Minibinder mutations against a VOC family protein from Pseudomonadota

Target, a VOC family protein (possibly one domain of it): MLDHVGIHTNQLPLMKGFYENALAPLGYEKIYEHEDGAGFGQNGEISLWIVSTGATGRGINIALQSEDRVGVVRFYNAAMAEGATSSGGPALRPQFHPDFFAAFVIDPDGNNLSAICRSPE

Starting minibinder, 93 residues: MSLYRKLQRKALRLRELAEQVSSPEVKREISDLRRQVLGAMHKVAIAREAALRVANGNPVLSPKEIDAMRDVLRLKRENGQDSSVLERILRAQ

The predicted pose of the binder on its target:
Amino acid sequence: MLDHVGIHTNQLPLMKGFYENALAPLGYEKIYEHEDGAGFGQNGEISLWIVSTGATGRGINIALQSEDRVGVVRFYNAAMAEGATSSGGPALRPQFHPDFFAAFVIDPDGNNLSAICRSPE
Amino acid sequence: MSLYRKLQRKALRLRELAEQVSSPEVKREISDLRRQVLGAMHKVAIAREAALRVANGNPVLSPKEIDAMRDVLRLKRENGQDSSVLERILRAQ
């Protein structure tokens, strides 16, 4: 089990807003706010940190679970409204699993971010 | 148990305790403690990202990153955690 995922960025205000809005449909909330970073998670537990450093990590791939397919659709729409680039809209991906429903975006720093639901609904 | 997980459990427990308390003054005191724990977790996140950059050949650290590493070093020592990687990085500064 991971302690957390860390993303460092040189465009912190944009990245904070992006993750706050994109992850809200997946049940994430901003649990900690600071001028140098923010911590996001569910049920009071932080699992994702956005921190301000000068270097960015390209090629990071983050896949988050969604409880239902509506959450995947809402994640995708919120991410796109906040300036994401689409890597694949909400759809079934039966090559992975018959109920695999996912959306894939690229955040403002170029990281891959996705939401996945494995439930039939 | 890692330092991050210890801090996360403490922050969650403080949130639960604050929900159980009716006194506004005591709730505020618990919430202040929880924010301090969350701030320590923030320092751990900063220190981990900076350490990864050092490990990848970019050894330049900002004053904020150095301060975060020093804070995490102190916390690791107080919790009996292995601090040798941070000691090595900070010694090179």
């Amino acid at each position: 089990m991971l302690d957390h995922v860390g993303i460092h960025t040189n465009q912190l205000p944009l990245m904070k807003g992006f993750y706050e809005n994109a992850l809200a449909p997946l049940g994430y909330e901003k649990i900690y706010e600071h001028e140098d970073g923010a911590g996001f998670g569910q049920n009071g537990e932080i699992s994702l940190w956005i921190v301000s450093t000068g270097a960015t990590g390209r090629g990071i791939n983050i896949a988050l679970q969604s409880e239902d397919r509506v959450g995947v659709v809402r994640f995708y729409n919120a991410a796109m409204a906040e300036g994401a680039t689409s890597s694949g809209g909400p759809a079934l991906r039966p090559q992975f699993h018959p109920d695999f429903f996912a959306a894939f975006v690229i955040d403002p720093d170029g990281n891959n971010l996705s939401a996945i639901c494995r439930s039939p609904e | 148990m890692s330092l991050y997980r210890k801090l996360q459990r403490k922050a969650l427990r403080l949130r639960e305790l604050a929900e159980q308390v009716s006194s506004p003054e005591v709730k505020r005191e618990i919430s202040d403690l929880r924010r301090q724990v969350l701030g320590a977790m923030h320092k751990v996140a900063i220190a981990r990202e900076a350490a990864l950059r050092v490990a990848n050949g970019n050894p330049v650290l900002s004053p904020k990153e150095i301060d975060a590493m020093r804070d995490v070093l102190r916390l690791k020592r107080e919790n009996g955690q292995d601090s040798s990687v941070l000691e090595r990085i900070l010694r090179a500064q």

The site was a set of target strands carrying His8, Tyr32, His34, Ile46, Trp49 and Val51, bordered by loops containing Asp3, His4, Glu35 and Asp36. The binder's first helix lay near target Asp3 and the stretch from Asn43 to Ile46, its second crossed the strands, and Lys64 on its third formed salt bridges with target Glu35 and Asp36. All structures were predictions, and every effect on binding was computed from them rather than measured. Each candidate was built on the working design, the best up to that point, and compared with it. Mutations always refer to the binder.

The first candidate, p.Ser2Gln + p.Leu12Met, was predicted to be neutral. In the binder's N-terminal loop, Gln2 only grazed target Asp3, to which serine had hydrogen bonded. On helix 1, Met12 kept leucine's contact with target Glu45 and added Gly44, while binder Arg48 lost its hydrogen bond to target His4. The starting sequence remained the working design.

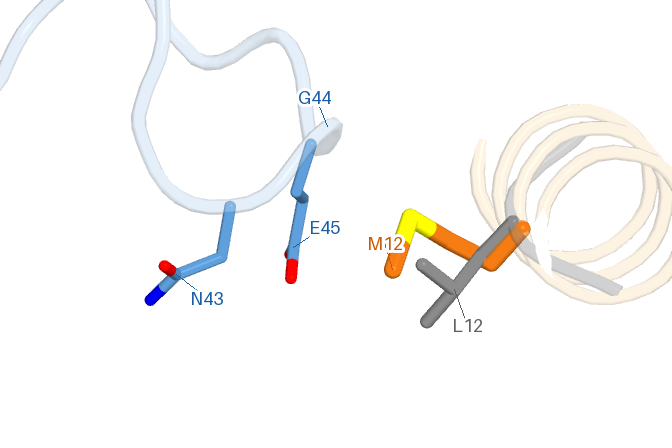
The p.Leu12Met mutation beside target Asn43, Gly44 and Glu45, with the old side chain gray, the new one orange and target residues blue. Dashes in these pictures mark polar contacts in a single prediction; the text counts only contacts that most of the models share.

With p.Tyr4Asn + p.Arg48Leu, predicted affinity fell, and the binder could not be placed reliably. Tyr4 on helix 1 had rested against target Asp3, His4 and Trp49, hydrogen bonding to Trp49 and the Ile46 backbone. Arg48 on helix 2 had bonded to target His4. Losing both a ring and a long polar side chain may have loosened this corner, and neither mutation was kept.

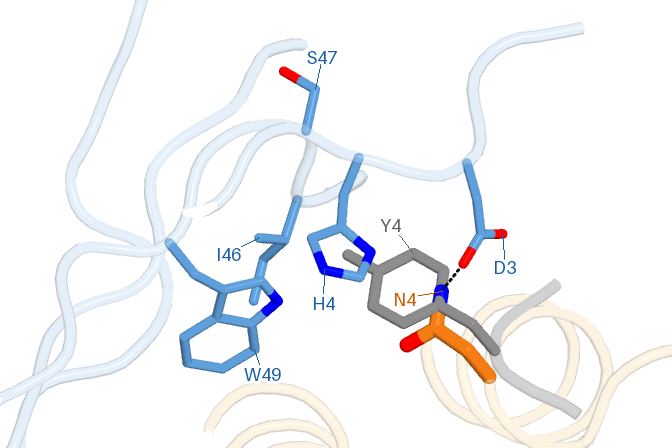
Position 4 with p.Tyr4Asn, near target Asp3, His4, Ile46 and Trp49.

The helix 2 pair p.Ala45Met + p.Arg48Tyr left computed binding about level. Met45 touched target Trp49, as alanine had, and extended to target His4. Tyr48 gave up arginine's hydrogen bond and found no lasting partner. The changes may have offset each other or mattered little, and the working design stayed the same.

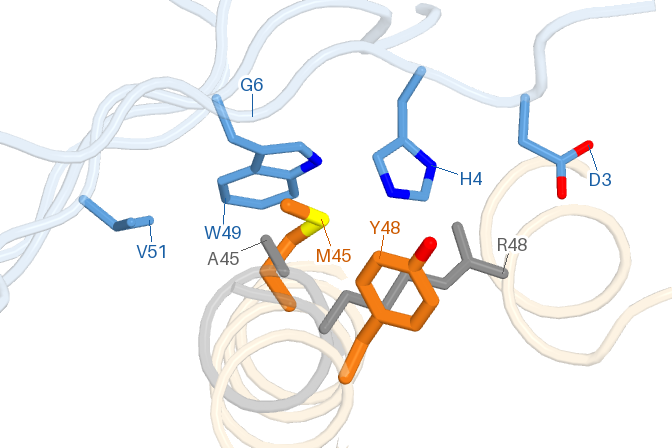
The p.Ala45Met and p.Arg48Tyr mutations with target His4, Trp49 and Val51.

Next, p.Tyr4His + p.His42Phe outperformed the working design in silico. Binder His4 stayed against target Asp3 and His4 and kept the hydrogen bond to Trp49, though not the one to Ile46. On helix 2, Phe42 retained histidine's contacts with target Tyr32, His34, Asp36 and Trp49 and added Gly37 and Val51. A nonpolar ring plausibly suited this largely aromatic pocket, although its share of the gain was not isolated. Binder Arg15 lost contact with target Gly44, and Arg48 lost its hydrogen bond. Both mutations were carried forward.

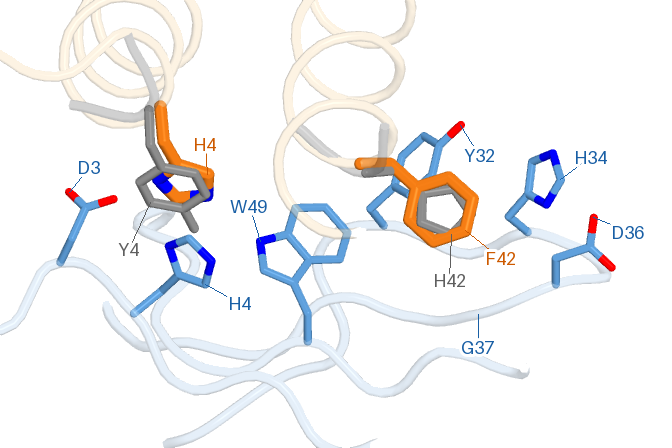
The p.His42Phe and p.Tyr4His mutations among target Asp3, His4, Tyr32, His34 and Trp49.

The p.Ser2Asp + p.Leu38Glu candidate came out behind in the prediction. Asp2 replaced a hydrogen bond to target Asp3 with a like charge close by. On helix 2, Leu38 had lain against target Ile31 and Tyr32, whereas Glu38 met Tyr32 and Ile46, bringing a carboxylate to a hydrophobic surface. Binder Arg15 also traded its bond to the target Asn43 backbone for contact with Gly44. Either new charge could have been costly, and both were dropped.

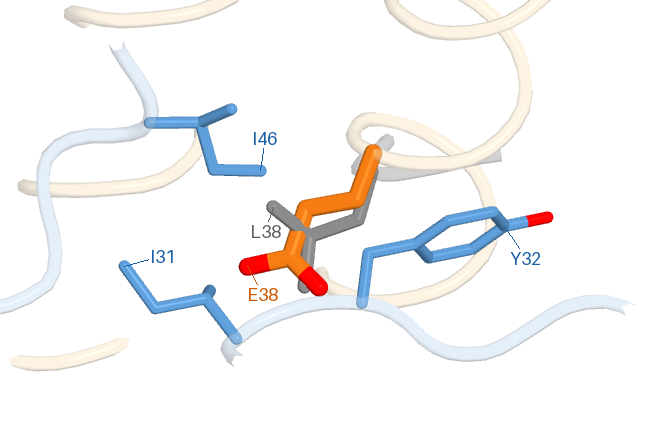
The p.Leu38Glu mutation facing target Ile31, Tyr32 and Ile46.

For p.Leu38Tyr + p.Glu49Asn, computed binding went down, with no dependable model of the complex. Further along helix 2 from Leu38, Glu49 had touched target Gly6 and His8 and hydrogen bonded to His8. The shorter, uncharged asparagine might have served that histidine less well, or tyrosine might have crowded leucine's place by target Ile31. The pair was set aside.

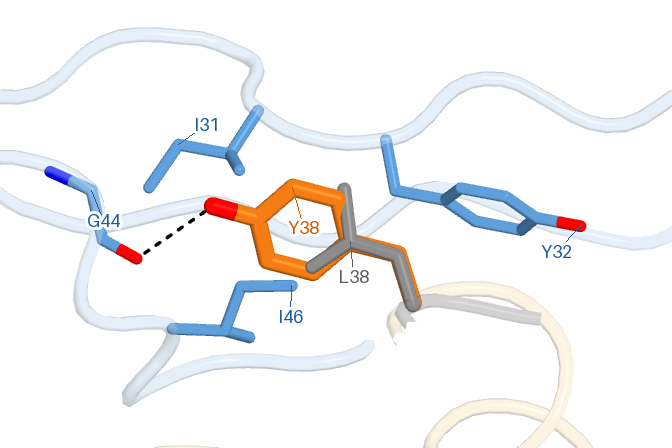
The p.Leu38Tyr mutation near target Ile31, Tyr32, Gly44 and Ile46.

On helix 2, p.Ile46Met + p.Arg53Lys was predicted to be beneficial. Arg53 had only brushed target Thr53, but Lys53 settled against it and hydrogen bonded to its backbone, perhaps because lysine's compact amino group fitted that loop better. Met46 made just faint contact with target Asp36 and Val51, where isoleucine had leaned on Val51, and binder Ser2 lost its bond to target Asp3. Both mutations entered the working design.

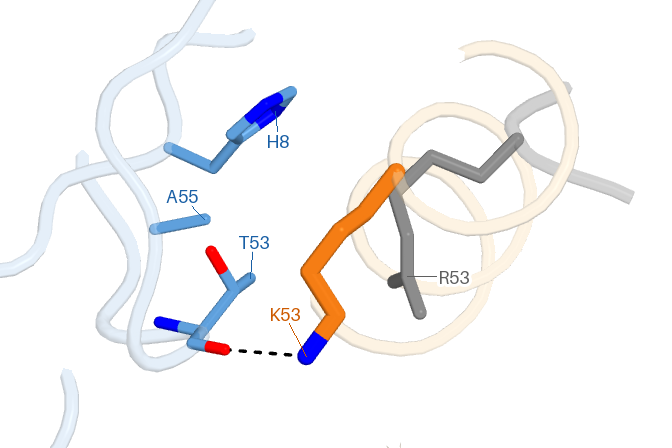
The p.Arg53Lys mutation alongside target His8, Thr53 and Ala55.

The combination p.Phe42Val + p.Arg48Tyr underperformed by a wide margin in silico, and its position on the target was uncertain. Arg48 had been hardly in contact with target His4, and Tyr48 had already appeared in a neutral candidate. Suspicion therefore fell mainly on valine, probably too small to span the pocket between target Tyr32 and Trp49. Phe42 and Arg48 stayed.

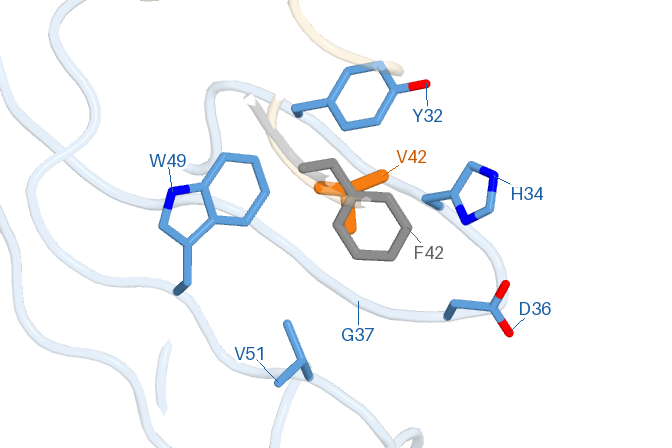
The p.Phe42Val mutation within target Tyr32, His34, Asp36, Trp49 and Val51.

With p.Phe42Trp + p.Lys64Tyr, predicted affinity fell sharply. Trp42 kept phenylalanine's neighbors and also touched target Val51. On helix 3, Tyr64 contacted and hydrogen bonded to target His34 but gave up lysine's salt bridges with Glu35 and Asp36. Binder Ser2 regained its bond to target Asp3, and Lys53 reached target Gly54. The lost charge pairing was a likely cost, though the larger ring may also have strained the pocket. Neither mutation was adopted.

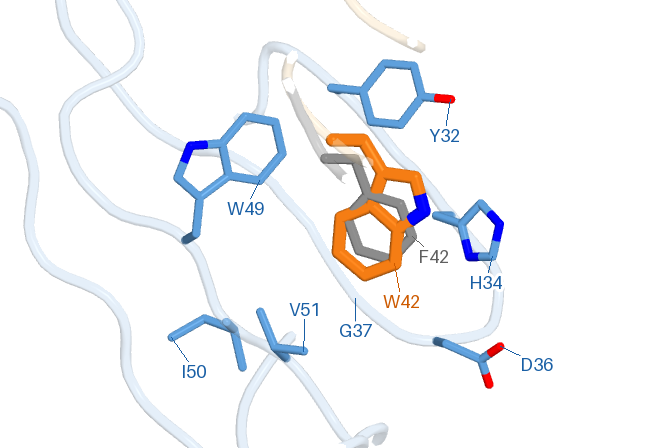
The p.Phe42Trp mutation surrounded by target Tyr32, His34, Trp49 and Val51.

The prediction for p.Met46Ile + p.Arg48Lys was deleterious. The restored Ile46 skimmed target Val51 and Thr53 instead of Asp36 and Val51, and Lys48 was as marginal a partner for target His4 as arginine had been. These faint contacts did not explain the decline. The working design was unchanged.

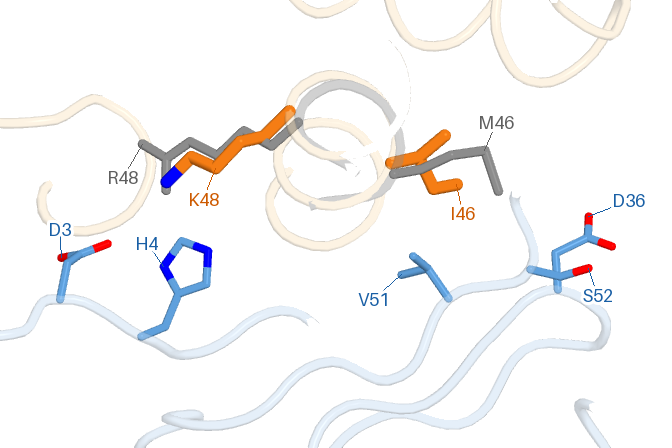
The p.Met46Ile and p.Arg48Lys mutations near target His4, Asp36 and Val51.

Computed binding went up with p.Gly39Phe + p.Arg48Lys. On helix 2, Gly39 had scarcely reached target Tyr32, while Phe39 lay against both Tyr32 and His34. Lys48 again only grazed target His4, and binder Leu38 lost contact with target Ile31. The new ring was the likelier source of the gain, since it covered aromatic surface and replaced a residue that favors helices poorly. Both mutations were kept.

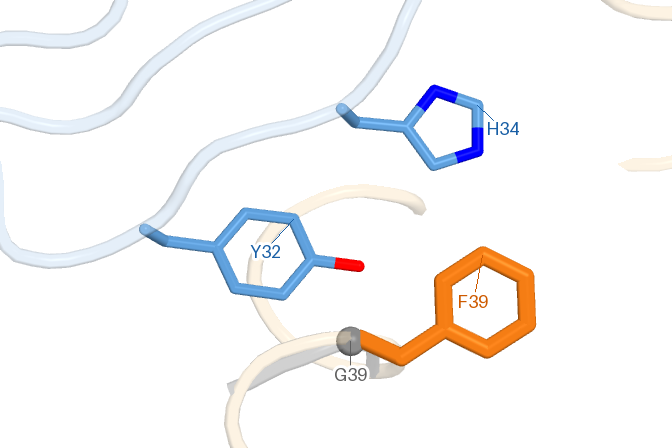
The p.Gly39Phe mutation next to target Tyr32 and His34.

The p.Glu49Asp + p.Leu52Glu candidate came out far behind in the prediction. Asp49 still hydrogen bonded to target His8 and now touched Thr53, but lost glutamate's contacts with Gly6 and Val51. A turn along helix 2, Glu52 had no consistent partner, where leucine had brushed target His8. Binder Lys53 lost its hold on target Thr53 and Ala55, although Leu38 regained target Ile31. The His8 bond alone was apparently not enough, and glutamate's length may have mattered. Both mutations were discarded.

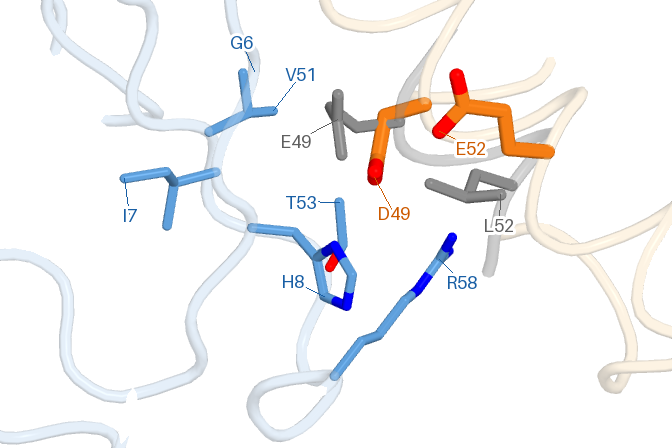
The p.Glu49Asp and p.Leu52Glu mutations opposite target Gly6, His8, Val51 and Thr53.

For p.Ser2Lys + p.Leu52Ile, predicted affinity rose. Ile52 sat against target His8, which leucine had only skimmed, suggesting that its branched shape met the ring better. Lys2 made no stable contact, where serine had lightly touched target Asp3, though a longer-range attraction to that acid was possible. The pair became part of the working design.

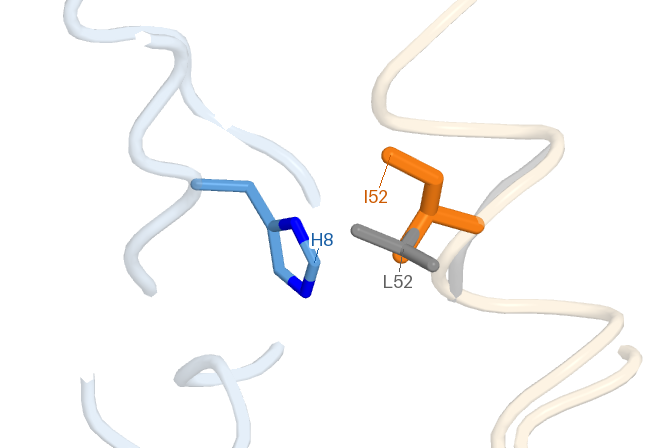
The p.Leu52Ile mutation beside target His8.

Then p.Leu12Ser + p.Ala45Val was predicted to be strongly deleterious. Ser12 hydrogen bonded to target Glu45 but no longer covered Gly44 and Glu45 as leucine had. Val45 added target His4 to alanine's contact with Trp49. Binder Ile52 lost target His8, and binder Asn56 lost the hydrogen bonds to target Arg58 present in the working design. Since methionine had been tolerated at each position, lost bulk at 12 or rigid branching at 45 might have shifted the binder. Neither was retained.

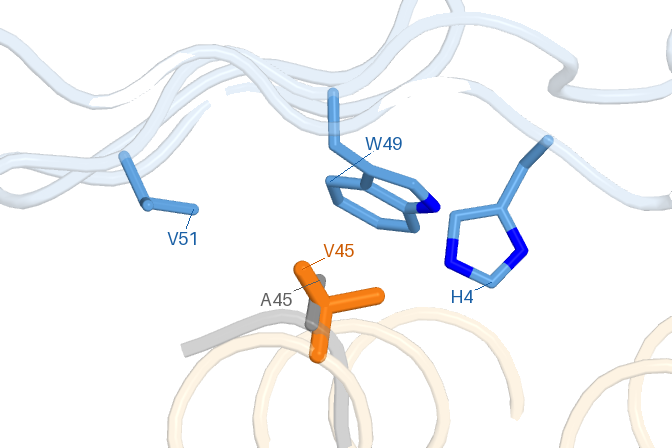
The p.Ala45Val mutation with target His4, Trp49 and Val51.

The double reversion p.His4Tyr + p.Lys53Arg underperformed heavily in silico. Tyr4 recovered its original contacts, including the bond to the target Ile46 backbone, but lacked histidine's hydrogen bonds to target Asp3 and His4. Arg53 left target Thr53 and Ala55 for His8. Binder Arg5 gained a salt bridge with target Asp3, yet Ile52 parted from target His8 and Asn56 from target Arg58. Arginine may have unsettled that end of helix 2. The working design kept His4 and Lys53.

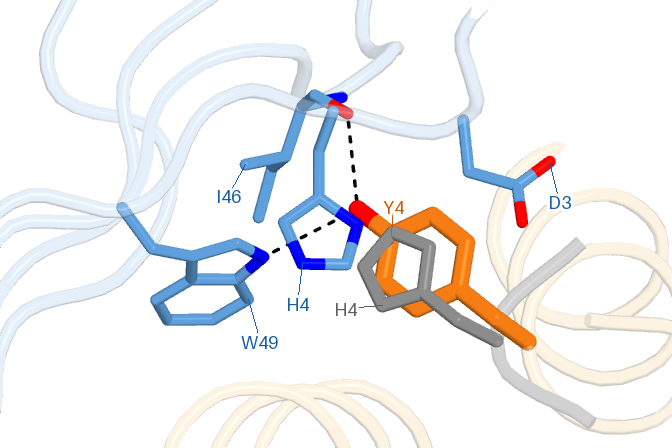
The p.His4Tyr mutation among target Asp3, His4, Ile46 and Trp49.

With p.Phe39Ala + p.Lys53Arg, computed binding went down. Ala39 still touched target Tyr32 but could not reach His34. Arg53 only grazed target Thr53 and Ala55, without lysine's backbone hydrogen bond. The contacts of binder Ile52 and Asn56 disappeared again, which supported a role for Lys53 in seating this end of the helix, although the missing ring could also have contributed. The candidate was not taken forward.

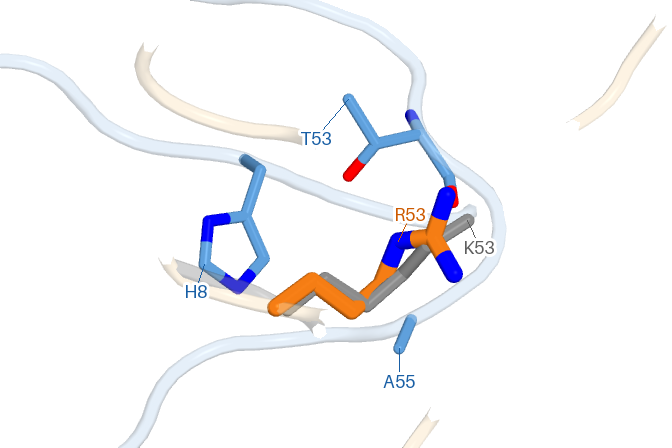
The p.Lys53Arg mutation near target His8, Thr53 and Ala55.

Predicted affinity fell steeply for p.Leu12Pro + p.Glu49Phe, and no trustworthy binding arrangement emerged. Proline tends to break helices and might have distorted helix 1 where Leu12 had met target Gly44 and Glu45. Phenylalanine could not supply Glu49's hydrogen bond to target His8 and may have been too bulky beside Gly6 and Val51. Both were left out.

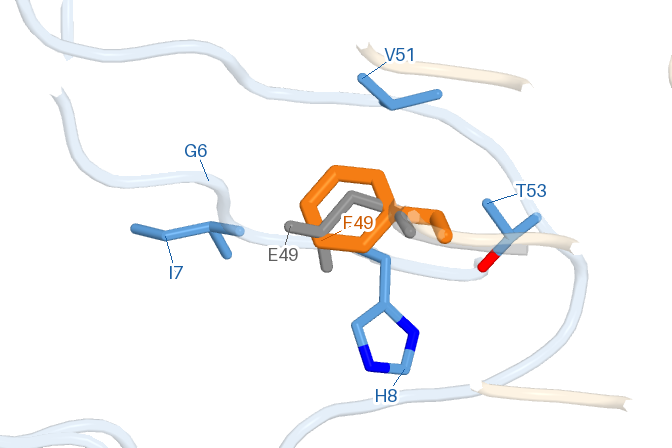
The p.Glu49Phe mutation over target Gly6, His8 and Val51.

The p.Arg15Lys + p.Phe42His candidate came out well behind in the prediction, and its placement was doubtful. Arg15 on helix 1 had hydrogen bonded to the target Asn43 backbone and touched Gly44, which lysine might not have reproduced. Histidine returned a smaller, more polar ring to the pocket around target Tyr32 and Trp49. The starting design had accommodated His42, so that mutation alone need not have caused the whole loss. Neither was kept.

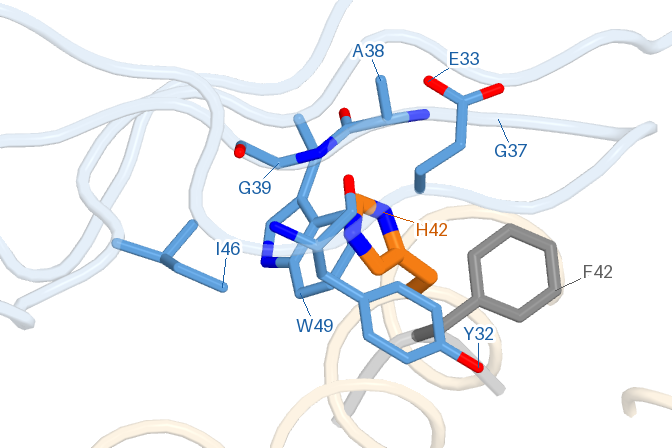
The p.Phe42His mutation near target Tyr32, Gly37 and Trp49, with the variant laid onto the earlier design's pose.

The best design overall carried p.Ser2Lys + p.Tyr4His + p.Gly39Phe + p.His42Phe + p.Ile46Met + p.Arg48Lys + p.Leu52Ile + p.Arg53Lys. It far outperformed the starting design in silico, and its interface was predicted with confidence.

Final sequence: MKLHRKLQRKALRLRELAEQVSSPEVKREISDLRRQVLFAMFKVAMAKEAAIKVANGNPVLSPKEIDAMRDVLRLKRENGQDSSVLERILRAQ

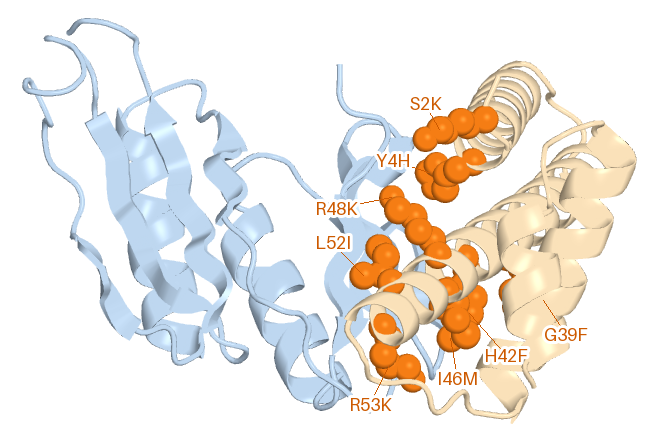
The whole final complex, with the target pale blue, the binder pale orange and side chains that differ from the start as orange spheres.

Because mutations came in pairs, preferences at single positions remained inferences. The predictions favored a nonpolar core on binder helix 2: Phe42 between target Tyr32 and Trp49, Phe39 against Tyr32 and His34, and Leu38 by Ile31, with Met41 and a small Ala45 on target Trp49. Further along, they favored Glu49 and Ile52 at target His8, Lys53 at the target Thr53 backbone, and Asn56 at target Arg58. On helix 1, the favored arrangement had His4 bonding to target Asp3, His4 and Trp49, Gln8 and Arg15 bonding to target backbone, and a sizeable nonpolar residue at 12. Lys64 supplied positive charge for target Glu35 and Asp36. Binder positions 2, 46 and 48 made little direct contact, though Met46 was the favored residue at its site.

The predictions disfavored candidates that put acids at binder positions 2, 38 or 52, tyrosine at 38, asparagine at 4, serine or proline at 12, valine at 45 or arginine at 53, and those that replaced Arg15, Phe39, Phe42, Glu49 or Lys64. Overall, they favored well-fitted rings on the target's aromatic strands, surrounded by polar side chains long enough to reach their partners.